# Reading a minibinder's interface with RaiA

Our target is the ribosome-associated translation inhibitor RaiA from Sinomicrobium, or possibly one domain of it.

Target sequence: MKTDVHFVKLNTSKRIEDLTVKKIDTLTKKFDWVIKADVFFKQDPSSDGKGKICEIHLSVPGPEIFASSDKTSFEASLAETLDSIRKQLNKRKQQLNPR

The site is a face of beta strands, including H6, D38, F40, K42, E55, H57 and F66, bordered by loops carrying V8, K9, G62, P63 and E64. We start from a 94-residue minibinder that lays its third helix across this face.

Starting sequence: SLRRKYRKLLRIAERFRRFQRENAGDDDDDQIAQLARQYRRYVRELRRDDDIDRTELLYAMTRLRSVLSQARWVYGRERPPIREMFRLFRAAER

Co-folded model of the target and the binder:
């Protein structure tokens, strides 16, 4: 499974990229049908300390799974986005494997 | 802005998702046609943006893929407005 991390009109961060890959690898260990993860970090310049956006799209059987969060830090947005992704992965697992 | 137009697409796609659960009649056809029209408008504007950053373009294309993926799941591929969305997406990839 491949994880691509993109910084939309932002300077890249090795620290955030490595954190993201590690957390996604951990999350997807028990979902071997996940094909690819595309992660986007974006900043909304109009926010006063918020606007650190994380958006994740997973290529999986069936419709694409995605989530996004807008928090005061990229780490917080990543964590919330991954929580949503985890819930959707569990639901898809039941759909792909109804028992 | 592209962000605003994408937000409109997501709202329309979400309405289609709820509608599938209830299987309403001719209103589906109008909502699907509206989704396809918004999709076309967004693709056209994206292709006309000569100043778009490469990372911003990739982000927009990924969102277009996501909307199409969900619309296909809800309505199937054979509906004419859904087929048009596939054509538009493939054209934009080039």
């Amino acid at each position: 499974m491949k994880t691509d991390v993109h910084f939309v009109k932002l300077n890249t961060s090795k620290r955030i990229e490595d954190l993201t890959v590690k957390k996604i690898d951990t999350l997807t260990k028990k979902f071997d049908w996940v094909i690819k993860a595309d992660v986007f970090f974006k900043q909304d310049p109009s926010s006063d300390g918020k606007g650190k956006i994380c958006e994740i799209h997973l290529s999986v059987p069936g419709p694409e799974i995605f989530a996004s969060s807008d928090k005061t830090s990229f780490e917080a947005s990543l964590a919330e986005t991954l929580d949503s992704i985890r819930k959707q992965l569990n639901k898809r697992k039941q759909q792909l494997n109804p028992r | 802005s592209l962000r605003r137009k994408y937000r409109k697409l997501l709202r329309i796609a979400e309405r289609f998702r709820r509608f599938q659960r209830e299987n309403a009649g001719d209103d589906d056809d109008d909502q699907i046609a509206q989704l396809a029209r918004q999709y076309r408008r967004y693709v056209r504007e994206l292709r006309r943006d000569d100043d778009i950053d490469r990372t911003e373009l990739l982000y927009a294309m990924t969102r277009l893929r996501s909307v199409l993926s969900q619309a296909r799941w809800v309505y199937g591929r054979e509906r004419p407005p859904i087929r048009e969305m596939f054509r538009l997406f493939r054209a934009a990839e080039r």

All structures and outcomes here are computed, and none is measured in a lab. Each design makes substitutions in the best binder so far, the incumbent, and is compared with it.

## 1. R47A

R47A ranks worse, so we keep the starting design. At this position in the binder's second helix, neither arginine nor alanine holds a steady contact with the target, so the contacts leave the drop unexplained.

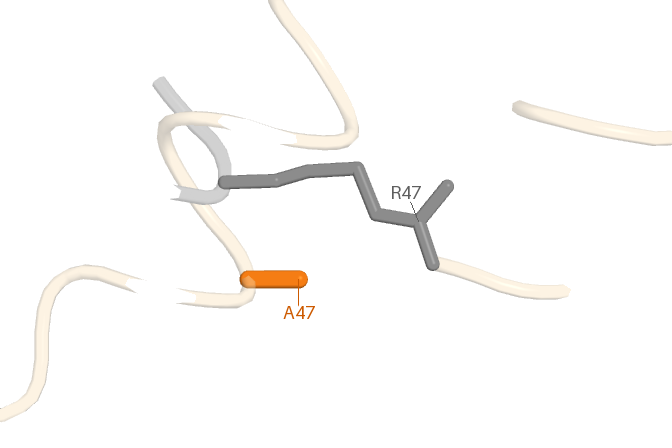
R47A, with no target residue near enough to draw; close-ups show old side chains in gray, new ones in orange and target residues in blue. Each close-up shows one of several predicted models, with close polar atoms joined by dashes; only those that persist from model to model count as bonds in the text.

## 2. S66T

With S66T, predicted binding is stronger, and we have a new incumbent. In the third helix, serine only grazes the target's H57, E64 and F66. Threonine hydrogen-bonds to H57 and E64 and packs against H57 and F66, while the binder's R65 and S69 gain packing on E64. The added methyl group probably fills space and steadies the hydroxyl.

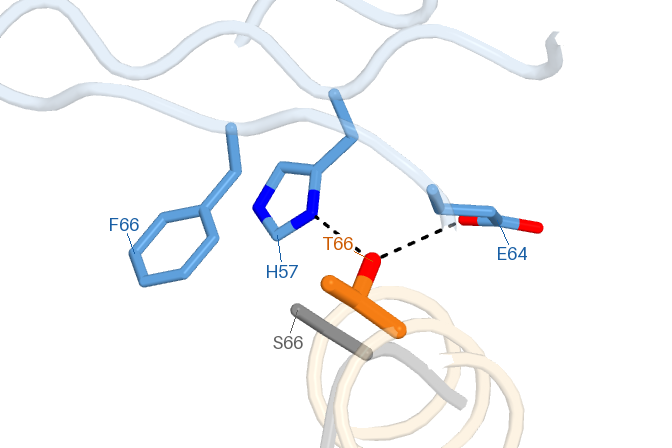
S66T with the target's H57, E64 and F66.

## 3. L58K and T62I

Together, L58K and T62I reduce predicted binding and are dropped. Lysine retains leucine's packing on the target's H6 and F40 but brings a positive charge near its K36. Isoleucine keeps threonine's contacts with the target's F40 and H57 and adds D38. The binder's T55 also loses its hydrogen bond to the backbone of target K9. Repulsion is a plausible cause, but we cannot separate the substitutions.

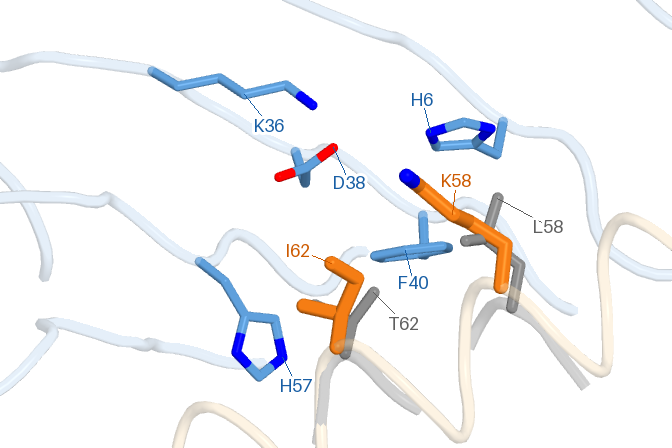
L58K and T62I with the target's H6, K36, D38, F40 and H57.

## 4. W73Y

W73Y leaves predicted binding essentially unchanged, and tryptophan stays. It rests on the target's G62 and P63, whereas tyrosine reaches only P63. An aromatic ring against the proline may be enough here.

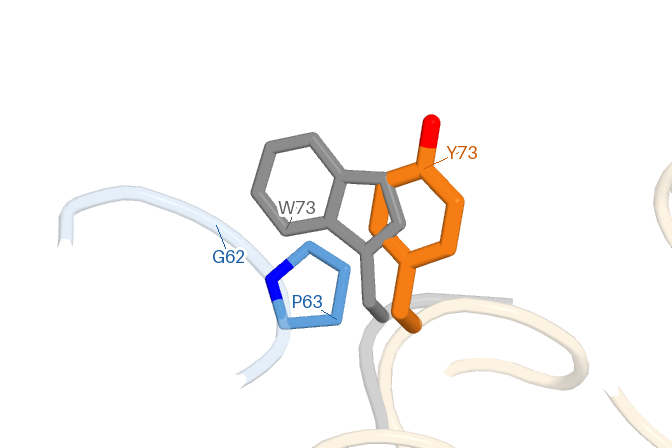
W73Y with the target's G62 and P63.

## 5. T66K

T66K ranks far worse, so threonine remains. Lysine forms salt bridges with the target's D38 and E64, but gives up both of threonine's hydrogen bonds and its packing on target F66. The binder's R65 also stops packing on E64. This spot seems to reward a compact fit more than complementary charge.

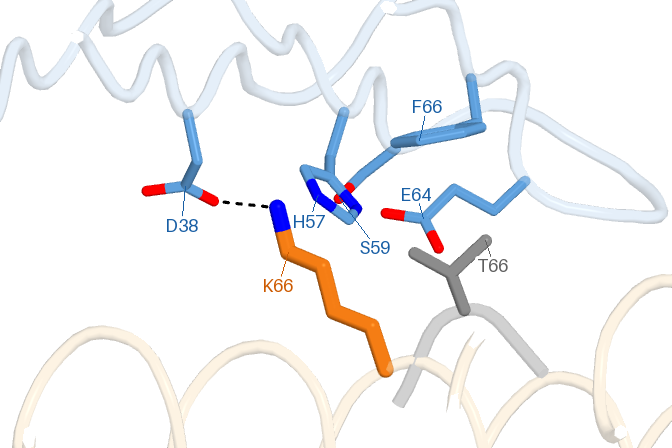
T66K with the target's D38, H57, S59, E64 and F66.

## 6. T55I and R65M

Combining T55I and R65M ranks about level with the incumbent, and neither is kept. Isoleucine trades a hydrogen bond to the backbone of target K9 for packing on target V8. Methionine loses arginine's salt bridges to the target's D38 and E64. Meanwhile, the binder's D49 and D51 pick up K9, so gains may offset losses.

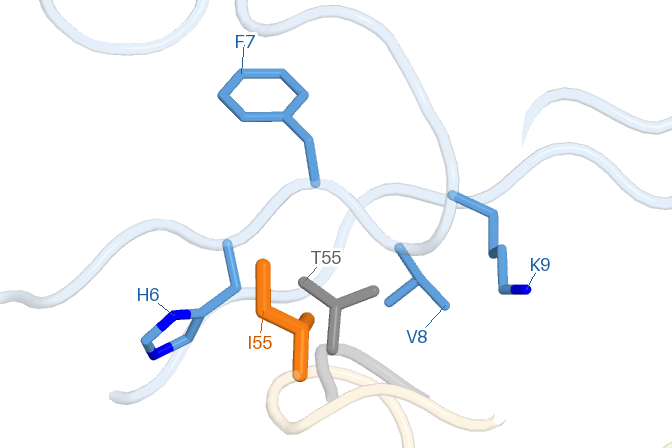
T55I with the target's H6, F7, V8 and K9.

## 7. L58I

Predicted binding holds steady with L58I, and we stay with leucine. Both isomers pack on the target's H6 and F40, suggesting that this patch accepts either hydrophobic shape.

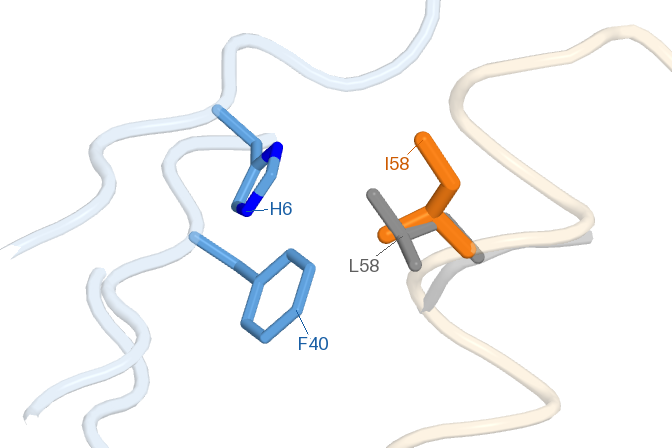
L58I with the target's H6 and F40.

## 8. Y59W

Y59W makes no appreciable difference to the ranking and is set aside. Like tyrosine, tryptophan packs on the target's V8, F40, K42 and E55 and hydrogen-bonds to E55. The larger ring finds no new partners.

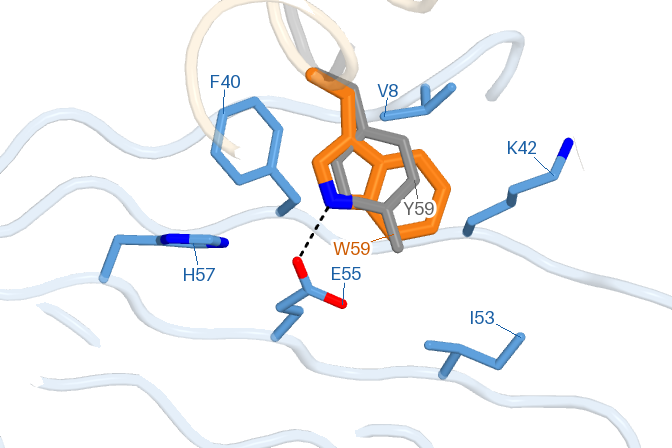
Y59W with the target's V8, F40, K42, I53, E55 and H57.

## 9. E56K and Y59L

E56K with Y59L improves predicted binding, and both enter the incumbent. Leucine keeps only tyrosine's packing on target F40. Lysine gives up glutamate's salt bridge to target K9 but packs on V8 and K9, while the binder's loop residues D51 and D53 now form salt bridges with K9. This rearrangement may help, though neither substitution can take the credit alone.

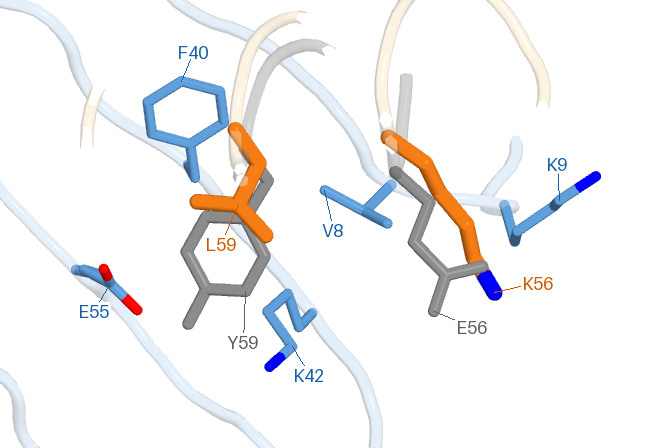
Y59L and E56K with the target's V8, K9, F40, K42 and E55.

## 10. L59K

Predicted binding is far weaker with L59K, which we discard. Leucine packs on target F40, but the lysine variant has no reliable predicted placement, so we cannot read its contacts. Since tyrosine, tryptophan and leucine are all accommodated, a charge on this hydrophobic contact, near target K42, is the likely trouble.

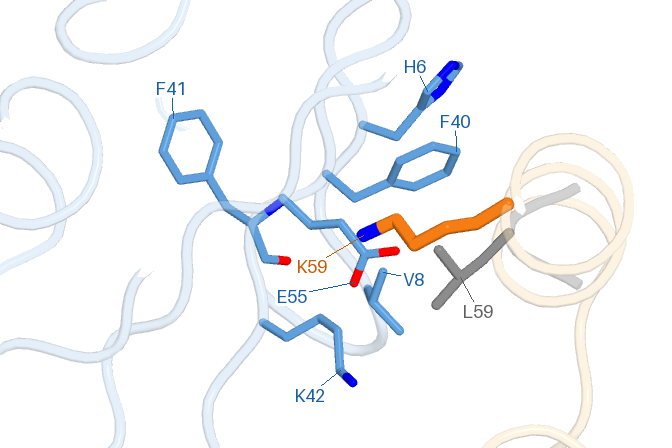
L59K laid onto the earlier design's pose, with the target's H6, V8, F40, F41, K42 and E55.

## 11. R65M

On its own, R65M ranks worse, and arginine stays. Its salt bridges to the target's D38 and E64 vanish, and methionine merely brushes E64. This acidic pair appears to favor a positive partner. Design 6 may have masked the loss through T55I or its different background.

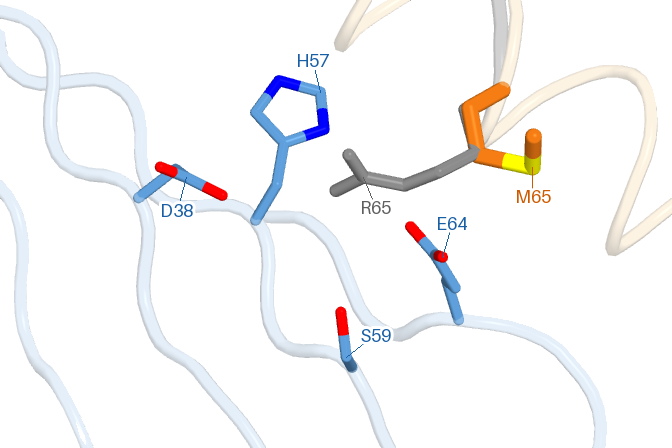
R65M with the target's D38, H57, S59 and E64.

## 12. L58I and L64A

Pairing L58I with L64A leaves predicted binding about where it is, and the incumbent stands. Isoleucine preserves the packing on the target's H6 and F40, and binder position 64 has no lasting target contact either way. The binder's Q31 and L35 gain contact with target F66 as D51 and D53 lose their salt bridges to target K9, perhaps an even trade.

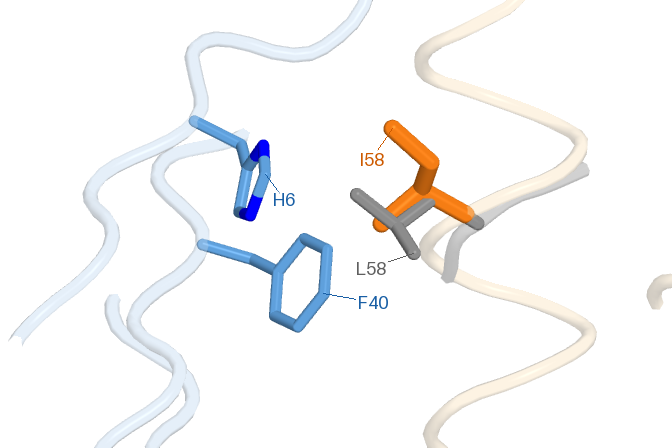
L58I with the target's H6 and F40.

## 13. D51E and L59E

D51E and L59E together rank far worse, and neither is carried forward. Glutamate at binder position 51 loses aspartate's salt bridge to target K9. At 59, glutamate still packs on target F40 and pairs with K42, but sits near the target's negative E55. The binder's T66 also loses packing on target H57. As in design 10, charge at 59 looks costly, although D51E may share the blame.

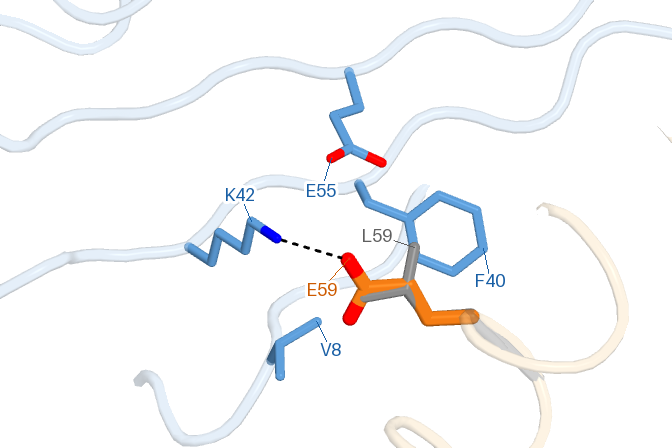
L59E with the target's V8, F40, K42 and E55.

## 14. Y39V

Y39V strengthens predicted binding and joins the incumbent. Neither side chain at this second-helix position steadily touches the target, though the binder's D51 gains a backbone hydrogen bond to target K9. The effect may be indirect, and the contacts do not establish how it arises.

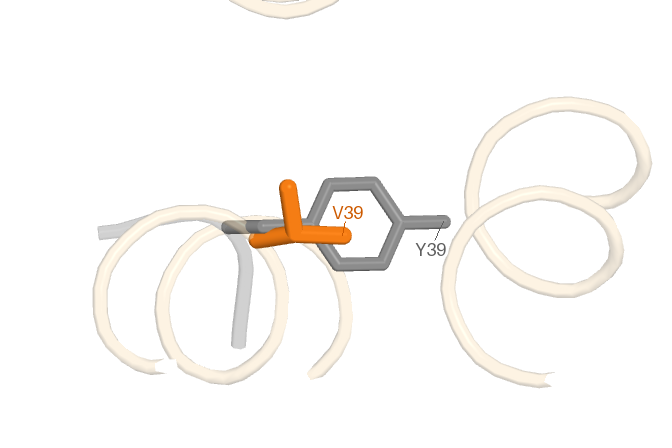
Y39V, with no target residue near enough to draw.

## 15. Q38N

The ranking hardly moves with Q38N, so glutamine is retained. From the second helix it packs on target F66, which the shorter asparagine scarcely reaches. The binder's D51 gains packing on target K9. Either that compensates, or the F66 contact matters little.

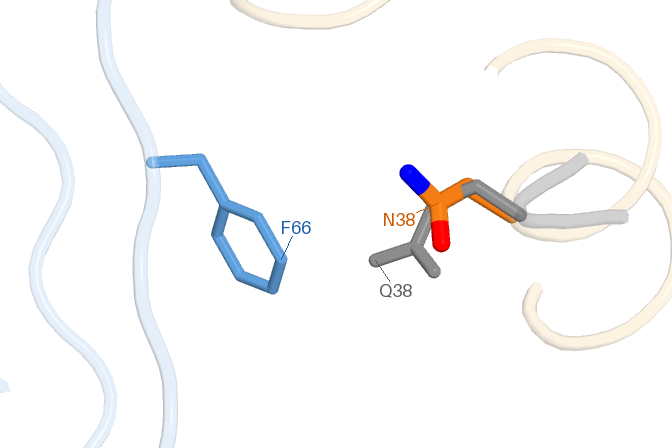
Q38N with the target's F66.

## 16. L58I

On this incumbent, L58I again leaves predicted binding unchanged, and leucine stays. Packing on the target's H6 and F40 persists, consistent with a patch that tolerates either branching pattern.

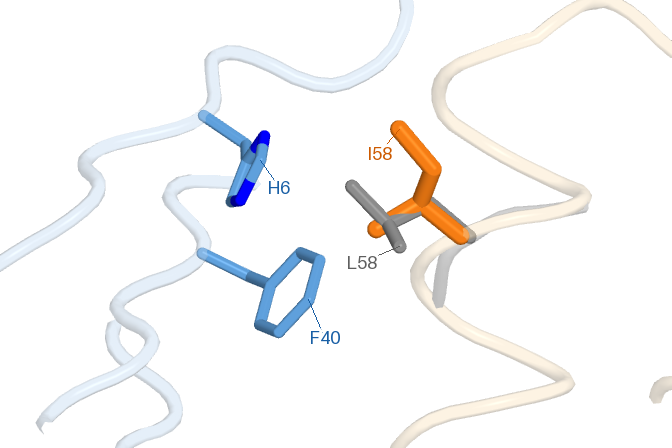
L58I with the target's H6 and F40.

## 17. R63K

R63K sharply reduces predicted binding and is rejected. Both side chains form a salt bridge with target E55 and sit near the positive K42, but only arginine packs on target H57. With lysine, the binder's T66 also loses packing on H57, and its Q38 loses target F66. Arginine's flat guanidinium group probably supplies a fit that charge alone cannot.

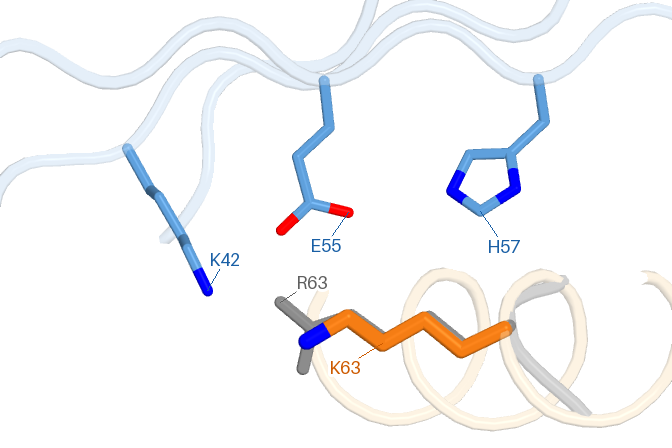
R63K with the target's K42, E55 and H57.

## What this target wants

The best binder overall is design 14, carrying S66T, E56K, Y59L and Y39V. It ranks far better than the start, and its interface is predicted with confidence.

Final sequence: SLRRKYRKLLRIAERFRRFQRENAGDDDDDQIAQLARQVRRYVRELRRDDDIDRTKLLLAMTRLRTVLSQARWVYGRERPPIREMFRLFRAAER

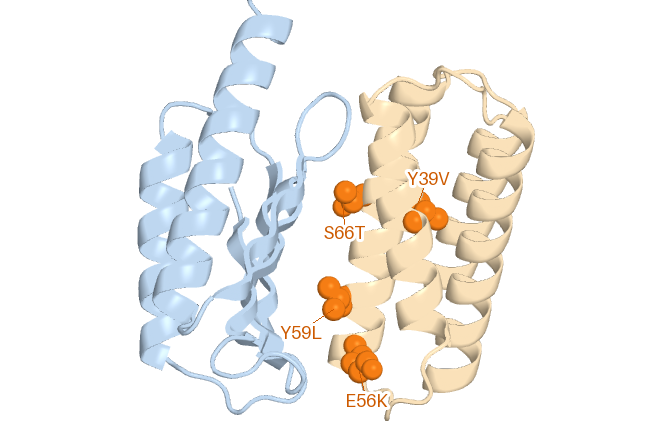
The final complex, with the target pale blue, the binder pale orange and side chains that differ from the start as orange spheres.

The predictions favor a third helix with hydrophobic side chains against target F40: leucine or isoleucine at binder position 58, and leucine at 59, where aromatics also serve. Around the target's H57, they favor the binder's T62, an arginine at 63 that also pairs with target E55, and a compact, hydrogen-bonding threonine at 66. Arginine at 65 suits the target's acidic D38 and E64.

The edges appear more forgiving. Tryptophan or tyrosine at binder position 73 covers target P63, while the binder's D51, D53, T55 and K56 meet the target's V8 and K9 in shifting ways. Positions away from the interface, such as 39 and 47, can still matter.

The predictions argue against charge at binder position 59, and possibly 58, against lysine at 63 or 66, and against losing the charge at 65. On this surface, a salt bridge seems a poor substitute for a side chain that fits.